The target is a bacterial plasmid stabilization protein: MYKILIKKSAEKDIDGINEPYLSAIINDIESLKENPRNINVKKLVNKSNEYRLRVGDYRVLFFIEEEEKVIKISRVIHRKDAYK

The starting antibody Fv, numbered sequentially along each chain: VH: QVQLQESGPGLVKPSETLSLTCTVSGGDSSISTSYWGWIRQPPGKGLEWIGSIYNGESTYYNPSLKSRVTISVDTSKNQFSLKMNSMTAADTAVYYCARLRPWLQSELGPLKSFSIEYWGQGTLVTVSS VL: QSALTQPPSVSGAPGQRVAISCTGSSANIGGGYAVHWYQQLPRTAPKLLIYGNSKRPSGVPDRFSGSQSGTSASLVITGLQPEDEADYFCQSYDGNTKTQVFGTGTKVTVL

Here is the predicted structure of the unmutated complex.
């Protein structure tokens, strides 16, 4: 299983998210422990170890440190803001 | 607004099992999209967390109660339940069901911190010898 | 068993400022675990008042504010009103007992 760490930037993003979206996002983040490359995950082309988890209209951006089996959640953003 | 209503017996005999049900209604109240929990308050005293559940699978129990507590979900009835076996006089309390808001910490692995977003009205359970 | 320590009571006249301390340890508040606050009016269920140290849910007046520093947290009520007379509880997570922990509770009396 992977260990999940939350960066301060993602913690701040999550502060602004209301239910029911918050619980869905956190549950799907938890699912990354078993499979960080599931059907809702896409590897980002412009960077080598960055990934995006889709949760409805939200995108969870994360890194995988495969050797340590650590997932670092960097951002949780609405898709309308994702091009930034 | 999400509404929570506890139901179950108000009187339990020592050594027997308490069974409480929480019915969830109103608002964005789907049982499968939120974290749910149980908290108790002995009469005239403070609050004690019992445990929580998400989607029938992920449970987090107070370790001091873990050996005798089971929390479960019935999605068809939009309900979740508390079972607590081996009841004693020390278990006499008002029992609250709740909707929890998870809180992620930057140094944490599994979810550990919750705020209690909505509380049920509470039901007094007396354990009588 | 690990409770967060609060003063048993505080009091103030209408319009005054009162502060309620919540004292923990390095295992809970000092470990970076967020503090939440609840208001319990007589014979009612608690209600969420402050979450994530300082955030107010919709409908909670801005005269309630929360803060955290070191191993302690504080709830401040400004412009104290008669309807603020209640019990107040802080809450955090304790990494040693691996459970949610509540404060011992503070009764606010409005004079």
């Amino acid at each position: 299983m992977y260990k999940i760490l939350i960066k301060k930037s993602a913690e701040k993003d999550i502060d602004g998210i209301n239910e029911p979206y918050l619980s869905a996002i956190i549950n799907d983040i938890e699912s990354l422990k078993e499979n960080p490359r599931n059907i809702n995950v896409k590897k980002l082309v412009n960077k080598s170890n960055e990934y995006r988890l889709r949760v409805g209209d939200y995108r969870v951006l994360f890194f995988i440190e495969e050797e340590e089996k650590v997932i670092k959640i960097s951002r949780v953003i609405h898709r309308k803001d994702a091009y930034k | 607004q999400v509404q929570l209503q506890e139901s179950g017996p108000g009187l339990v005999k020592p050594s027997e099992t308490l069974s409480l049900t929480c019915t969830v209604s109103g608002g964005d109240s789907s049982i499968s999209t939120s974290y749910w929990g149980w908290i108790r308050q002995p009469p005239g005293k403070g609050l004690e967390w019992i445990g929580s559940i998400y989607n029938g699978e992920s449970t987090y129990y107070n370790p001091s109660l873990k050996s005798r507590v089971t929390i479960s979900v019935d999605t068809s009835k939009n309900q979740f339940s508390l079972k607590m076996n081996s009841m004693t006089a020390a278990d006499t309390a008002v029992y609250y069901c709740a909707r929890l808001r998870p809180w992620l910490q930057s140094e944490l692995g599994p979810l550990k911190s919750f705020s209690i977003e909505y509380w049920g009205q509470g039901t007094l359970v007396t354990v009588s010898s | 068993q690990s409770a967060l320590t609060q003063p048993p009571s505080v009091s103030g006249a209408p319009g005054q400022r009162v502060a309620i301390s919540c004292t923990g340890s390095s295992a809970n508040i000092g470990g970076g675990y967020a503090v939440h606050w609840y208001q319990q009016l007589p014979r009612t269920a608690p209600k969420l008042l402050i979450y994530g140290n300082s955030k107010r849910p919709s409908g909670v007046p801005d005269r309630f504010s929360g803060s955290q520093s070191g191993t302690s947290a504080s709830l401040v009520i400004t412009g104290l009103q008669p309807e603020d007379e209640a019990d107040y509880f802080c809450q955090s997570y304790d990494g040693n007992t691996k459970t949610q922990v509540f404060g011992t509770g503070t009764k606010v009396t409005v004079l």

Every structure and binding outcome here is a computed prediction, not a measurement.

Q: Which way does predicted affinity move with heavy-chain Ser106Val, in CDR-H3?

A: It stays about put. Serine only grazes target Leu5, Ile6 and Glu11, while valine rests against Glu11. A nonpolar group probably gains little beside that acid. The parent sequence, the best design so far, is unchanged.

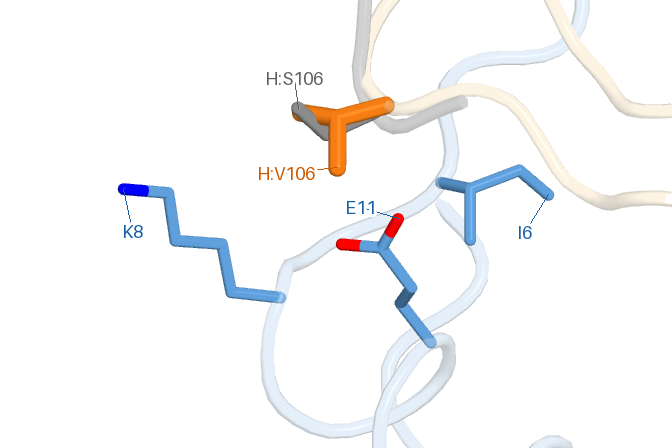
Heavy-chain Ser106Val, with the old side chain gray, the new one orange, and target Ile6, Lys8 and Glu11 blue. Each close-up shows one of several predicted models, with close polar atoms joined by dashes; some don't hold up in repeat predictions, and the text doesn't count them.

Q: Is heavy-chain Gly109Asn, in CDR-H3, predicted to strengthen or weaken binding?

A: Neither, and glycine stays. It brushes target Ile4, Glu30 and Lys33, but the variant cannot be placed reliably, so contacts offer no explanation.

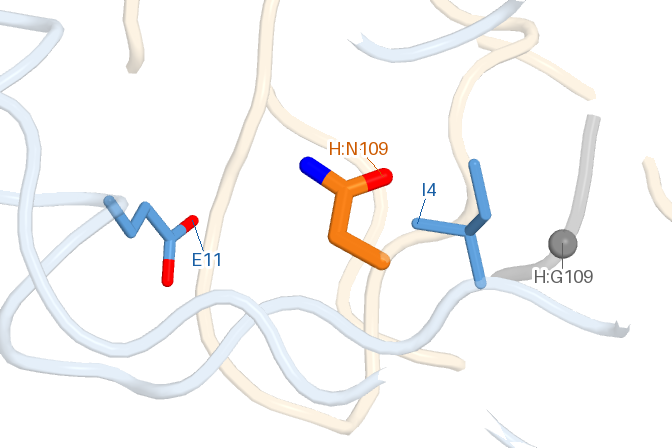
Heavy-chain Gly109Asn, overlaid on the parent pose, with target Ile4 and Glu11.

Q: Assume heavy-chain Lys112Val is introduced in CDR-H3. Is binding predicted to drop?

A: No, it is predicted to rise sharply, and the edit is kept. Lysine has no lasting target contact, whereas valine lies against target Ile26, plausibly a good match of nonpolar surfaces. Heavy-chain Tyr60 also gains a hydrogen bond to target Glu30.

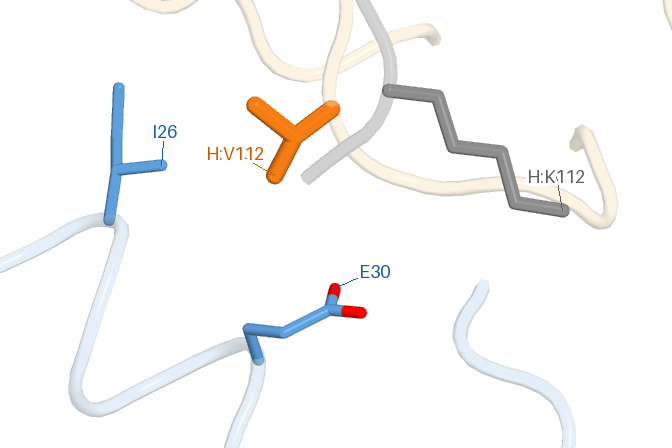
Heavy-chain Lys112Val with target Ile26 and Glu30, the old binder overlaid on the new pose.

Q: Is heavy-chain Ser34Tyr/Gly109Glu, spanning CDR-H1 and CDR-H3, predicted to be the better binder?

A: Yes, by far, and both edits join the parent sequence. Serine only skims target Ser23, while the larger tyrosine meets target Glu19 and Pro20. Glutamate turns glycine's faint contact with target Lys33 into a salt bridge. Added surface and charge pairing may both help, but this round cannot separate them.

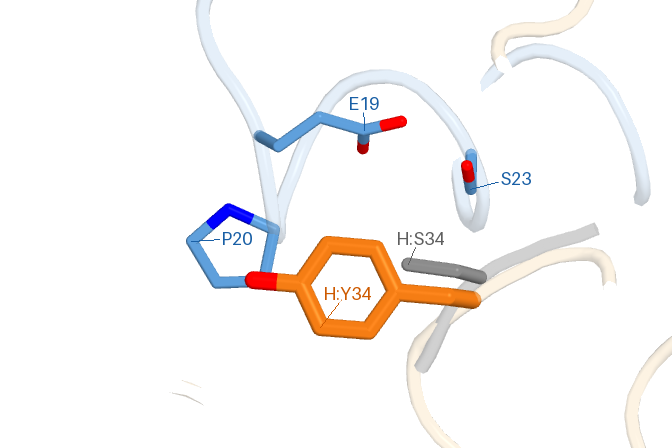
Heavy-chain Ser34Tyr with target Glu19, Pro20 and Ser23.

Q: In brief, what is the predicted binding consequence of heavy-chain Arg101Phe, in CDR-H3?

A: Steep decline, so the edit is dropped. Arginine lies against target Leu22, but the variant's pose is too uncertain to show why phenylalanine fares so poorly.

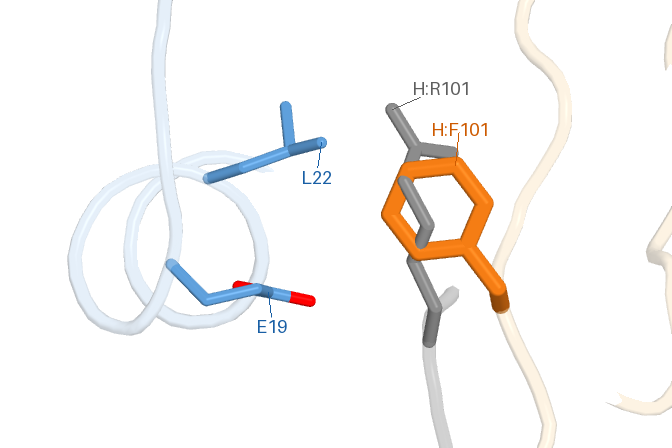
Heavy-chain Arg101Phe with target Glu19 and Leu22.

Q: What is the verdict on heavy-chain Tyr35Gly, in CDR-H1: a help, a hindrance, or neither for predicted binding?

A: A major hindrance, so tyrosine stays. Its contact with target Ser23 disappears and the pose shifts. Although new contacts form elsewhere, heavy-chain Tyr54 leaves target Ser23 and Asn27, and heavy-chain Ser58 loses its hydrogen bond to that asparagine. The ring may brace this whole patch.

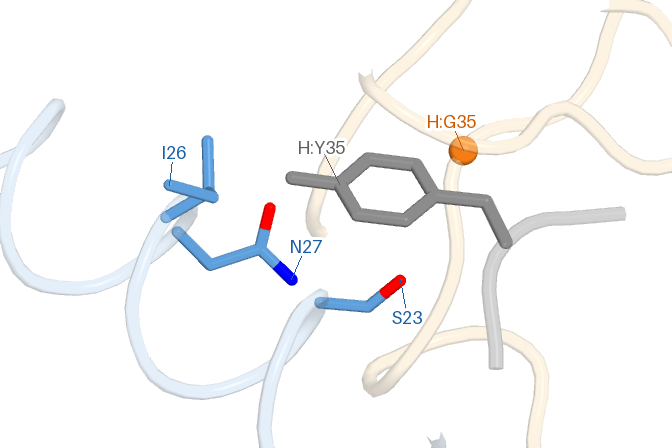
Heavy-chain Tyr35Gly with target Ser23, Ile26 and Asn27.

Q: Which way does predicted affinity move with heavy-chain Arg101Ser?

A: Downward, and the parent sequence stands. Serine trades packing against target Leu22 for a hydrogen bond to target Glu19, while CDR-H2 loses hydrogen bonds to target Asn27 and Glu30. Arginine's long, flexible, charged side chain seems to supply something neither serine nor phenylalanine can.

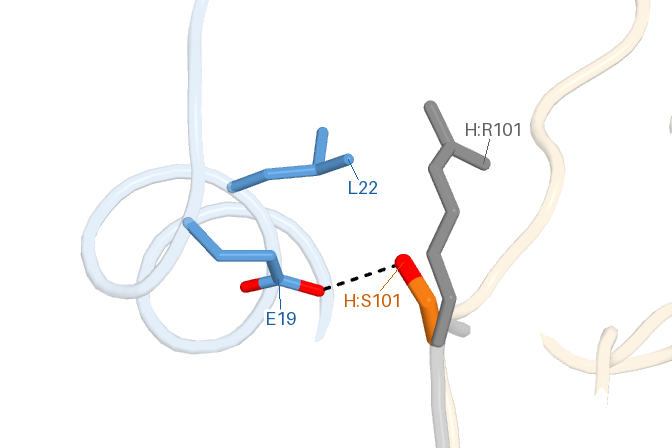
Heavy-chain Arg101Ser with target Glu19 and Leu22.

Q: Is heavy-chain Pro110Ala, in CDR-H3, predicted to strengthen or weaken binding?

A: It is predicted to strengthen it, and is carried forward. Proline has no stable contact, whereas alanine nestles against the target strand at Ile4, Leu5 and Ile6, making a backbone-to-backbone hydrogen bond with Ile4. Removing proline's ring frees a backbone NH and relaxes the loop, which may allow this pairing.

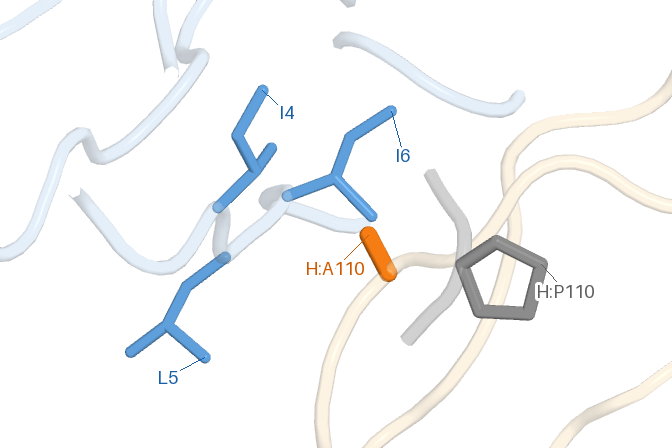
Heavy-chain Pro110Ala with target Ile4, Leu5 and Ile6, the old binder overlaid on the new pose.

Q: Assume heavy-chain Tyr35Ile/Tyr60Glu is introduced, in CDR-H1 and CDR-H2. Is binding predicted to drop?

A: Yes, steeply, and neither edit is kept. Isoleucine contacts target Ile26 instead of Ser23, and the pose shifts. Where heavy-chain Tyr60 grazes target Glu30, glutamate brings a like charge close, though it also forms a salt bridge with target Lys33. Ring loss, repulsion or both could be responsible.

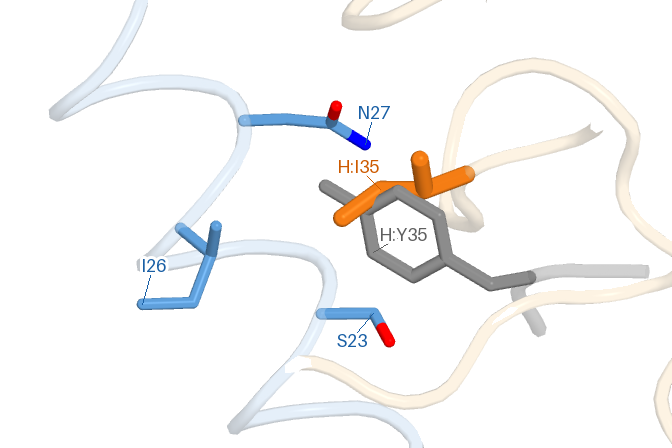
Heavy-chain Tyr35Ile with target Ser23, Ile26 and Asn27.

Q: Is heavy-chain Tyr35Phe predicted to be the better binder?

A: No, it is predicted to be comparable, so tyrosine remains. Both rings sit against target Ser23, suggesting that the aromatic ring matters and the hydroxyl is dispensable.

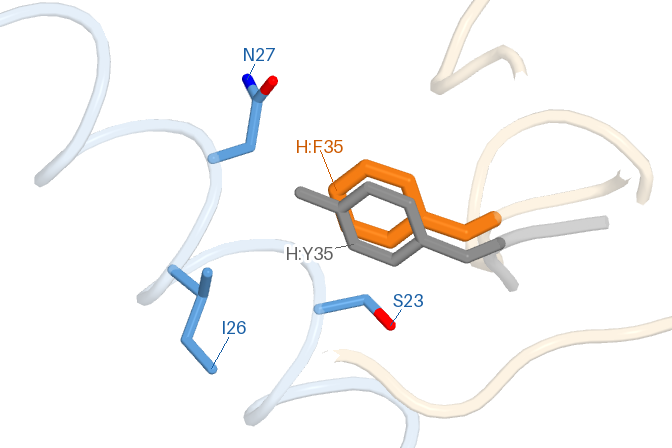
Heavy-chain Tyr35Phe with target Ser23, Ile26 and Asn27.

Q: What is the predicted binding consequence of heavy-chain Ser106Thr/Val112Thr?

A: Decline. Both edits are discarded. Heavy-chain Thr106 touches target Lys8 and hydrogen-bonds to target Glu11, replacing serine's backbone bond. Heavy-chain Thr112 loses valine's contacts with target Ile26 and Glu30. A hydroxyl may suit the isoleucine poorly, but neither edit is tested alone.

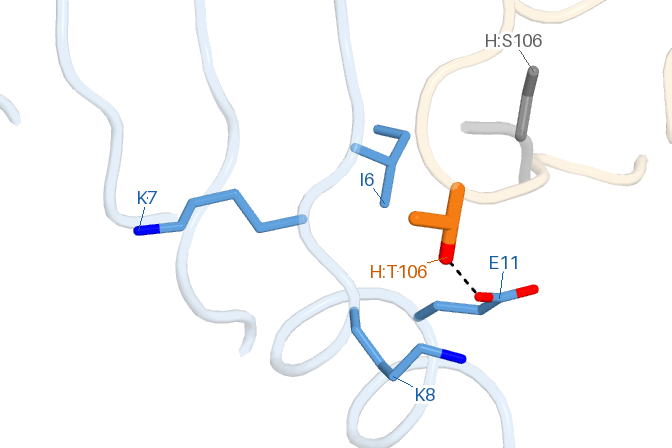
Heavy-chain Ser106Thr with target Ile6, Lys7, Lys8 and Glu11.

Q: Is heavy-chain Tyr35Arg a help, a hindrance, or neither for predicted binding?

A: A large hindrance, and it is set aside. Arginine exchanges packing against target Ser23 for a hydrogen bond to target Asn27, which loses its bond to heavy-chain Ser58. A polar contact apparently cannot replace the ring.

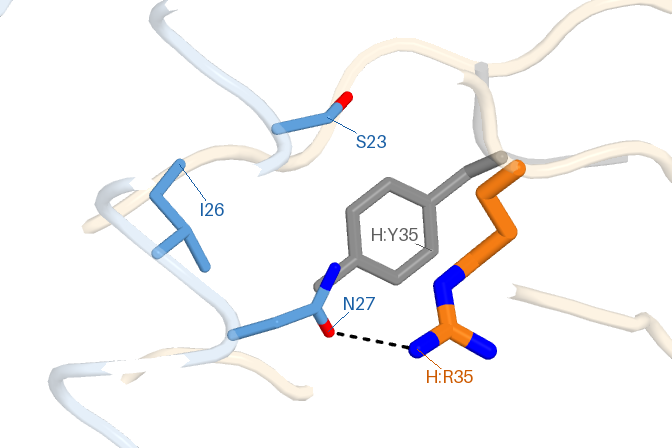
Heavy-chain Tyr35Arg with target Ser23, Ile26 and Asn27.

Q: Which way does predicted affinity move with heavy-chain Tyr60Gln/Leu104Ile?

A: Downward, leaving the parent sequence as it is. Glutamine gives up tyrosine's light touch on target Glu30. In CDR-H3, isoleucine keeps leucine's contacts with target Ile6, Ile14 and Ile26 but misses Ile29. Branching may matter in this nonpolar cluster, though either edit could cause the loss.

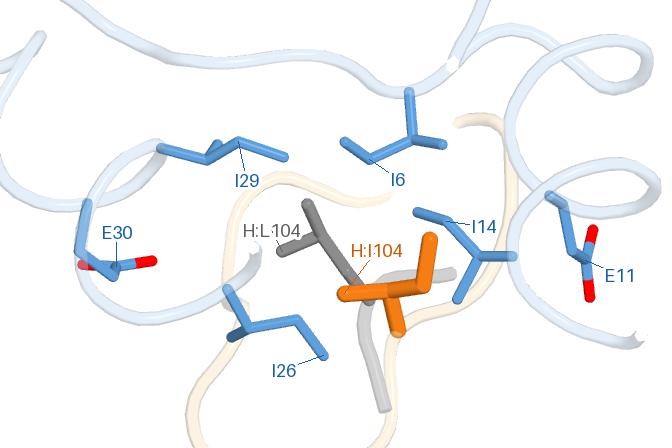
Heavy-chain Leu104Ile with target Ile6, Ile14, Ile26 and Ile29.

Q: Is heavy-chain Trp103Arg/Ala110Tyr, in CDR-H3, predicted to strengthen or weaken binding?

A: It is predicted to weaken it greatly, and is not adopted. Tryptophan only brushes target Asp15 and Ile26, while alanine holds the target strand from Ile4 to Ile6. Neither replacement keeps a persistent contact. Tyrosine may be too bulky there, but the arginine could also contribute.

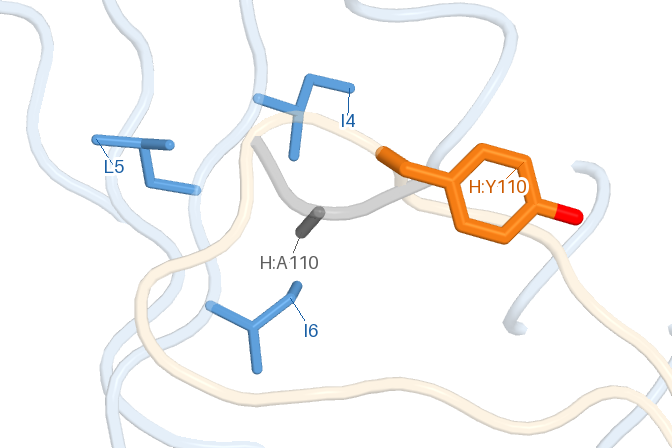
Heavy-chain Ala110Tyr with target Ile4, Leu5 and Ile6.

Q: Assume heavy-chain Ser106Arg is introduced. Is binding predicted to drop?

A: Yes, so serine stays. Arginine replaces the backbone hydrogen bond to target Glu11 with a salt bridge and also reaches target Ile6 and Lys8. However, heavy-chain Pro102, Gln105 and Ala110 lose contact with target Leu22, Glu11 and Ile6, respectively. Those losses may outweigh the gains.

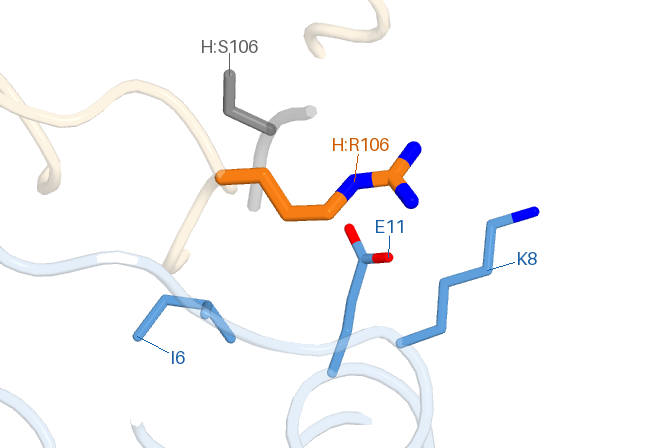
Heavy-chain Ser106Arg with target Ile6, Lys8 and Glu11.

The best design overall, predicted to bind far better than the start, carries heavy-chain Ser34Tyr/Gly109Glu/Pro110Ala/Lys112Val and no light-chain edits: VH: QVQLQESGPGLVKPSETLSLTCTVSGGDSSISTYYWGWIRQPPGKGLEWIGSIYNGESTYYNPSLKSRVTISVDTSKNQFSLKMNSMTAADTAVYYCARLRPWLQSELEALVSFSIEYWGQGTLVTVSS VL: QSALTQPPSVSGAPGQRVAISCTGSSANIGGGYAVHWYQQLPRTAPKLLIYGNSKRPSGVPDRFSGSQSGTSASLVITGLQPEDEADYFCQSYDGNTKTQVFGTGTKVTVL

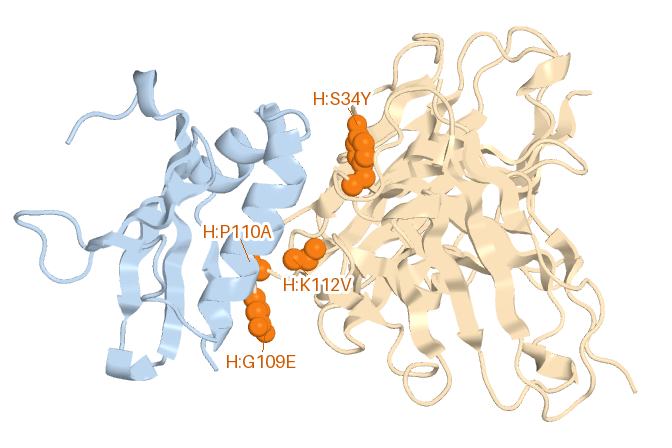
The final complex, with the target pale blue, the binder pale orange and the changed side chains as orange spheres.

The predictions favor a heavy-chain interface, modelled with confidence and led by CDR-H3. Its core is nonpolar: heavy-chain Leu104 meets target Ile6, Ile14, Ile26 and Ile29, and heavy-chain Pro102 and Val112 also cover target Ile26. Small heavy-chain Ala110 pairs its backbone with target Ile4, and long heavy-chain Arg101 lies against target Leu22.

They also favor an aromatic ring at heavy-chain position 35 against target Ser23, with heavy-chain Tyr54 and Ser58 engaging target Asn27. Heavy-chain Tyr34 and Glu109 are favored as a pair, and in the final model they rest against target Glu19 and Lys3, respectively.

On the heavy chain, the predictions argue against removing the ring at 35, replacing Arg101 or putting arginine at 106, and less certainly against bulk at 110 or polarity at 112. A new hydrogen bond or salt bridge is not enough to improve predicted binding, so weigh it against the contacts it displaces.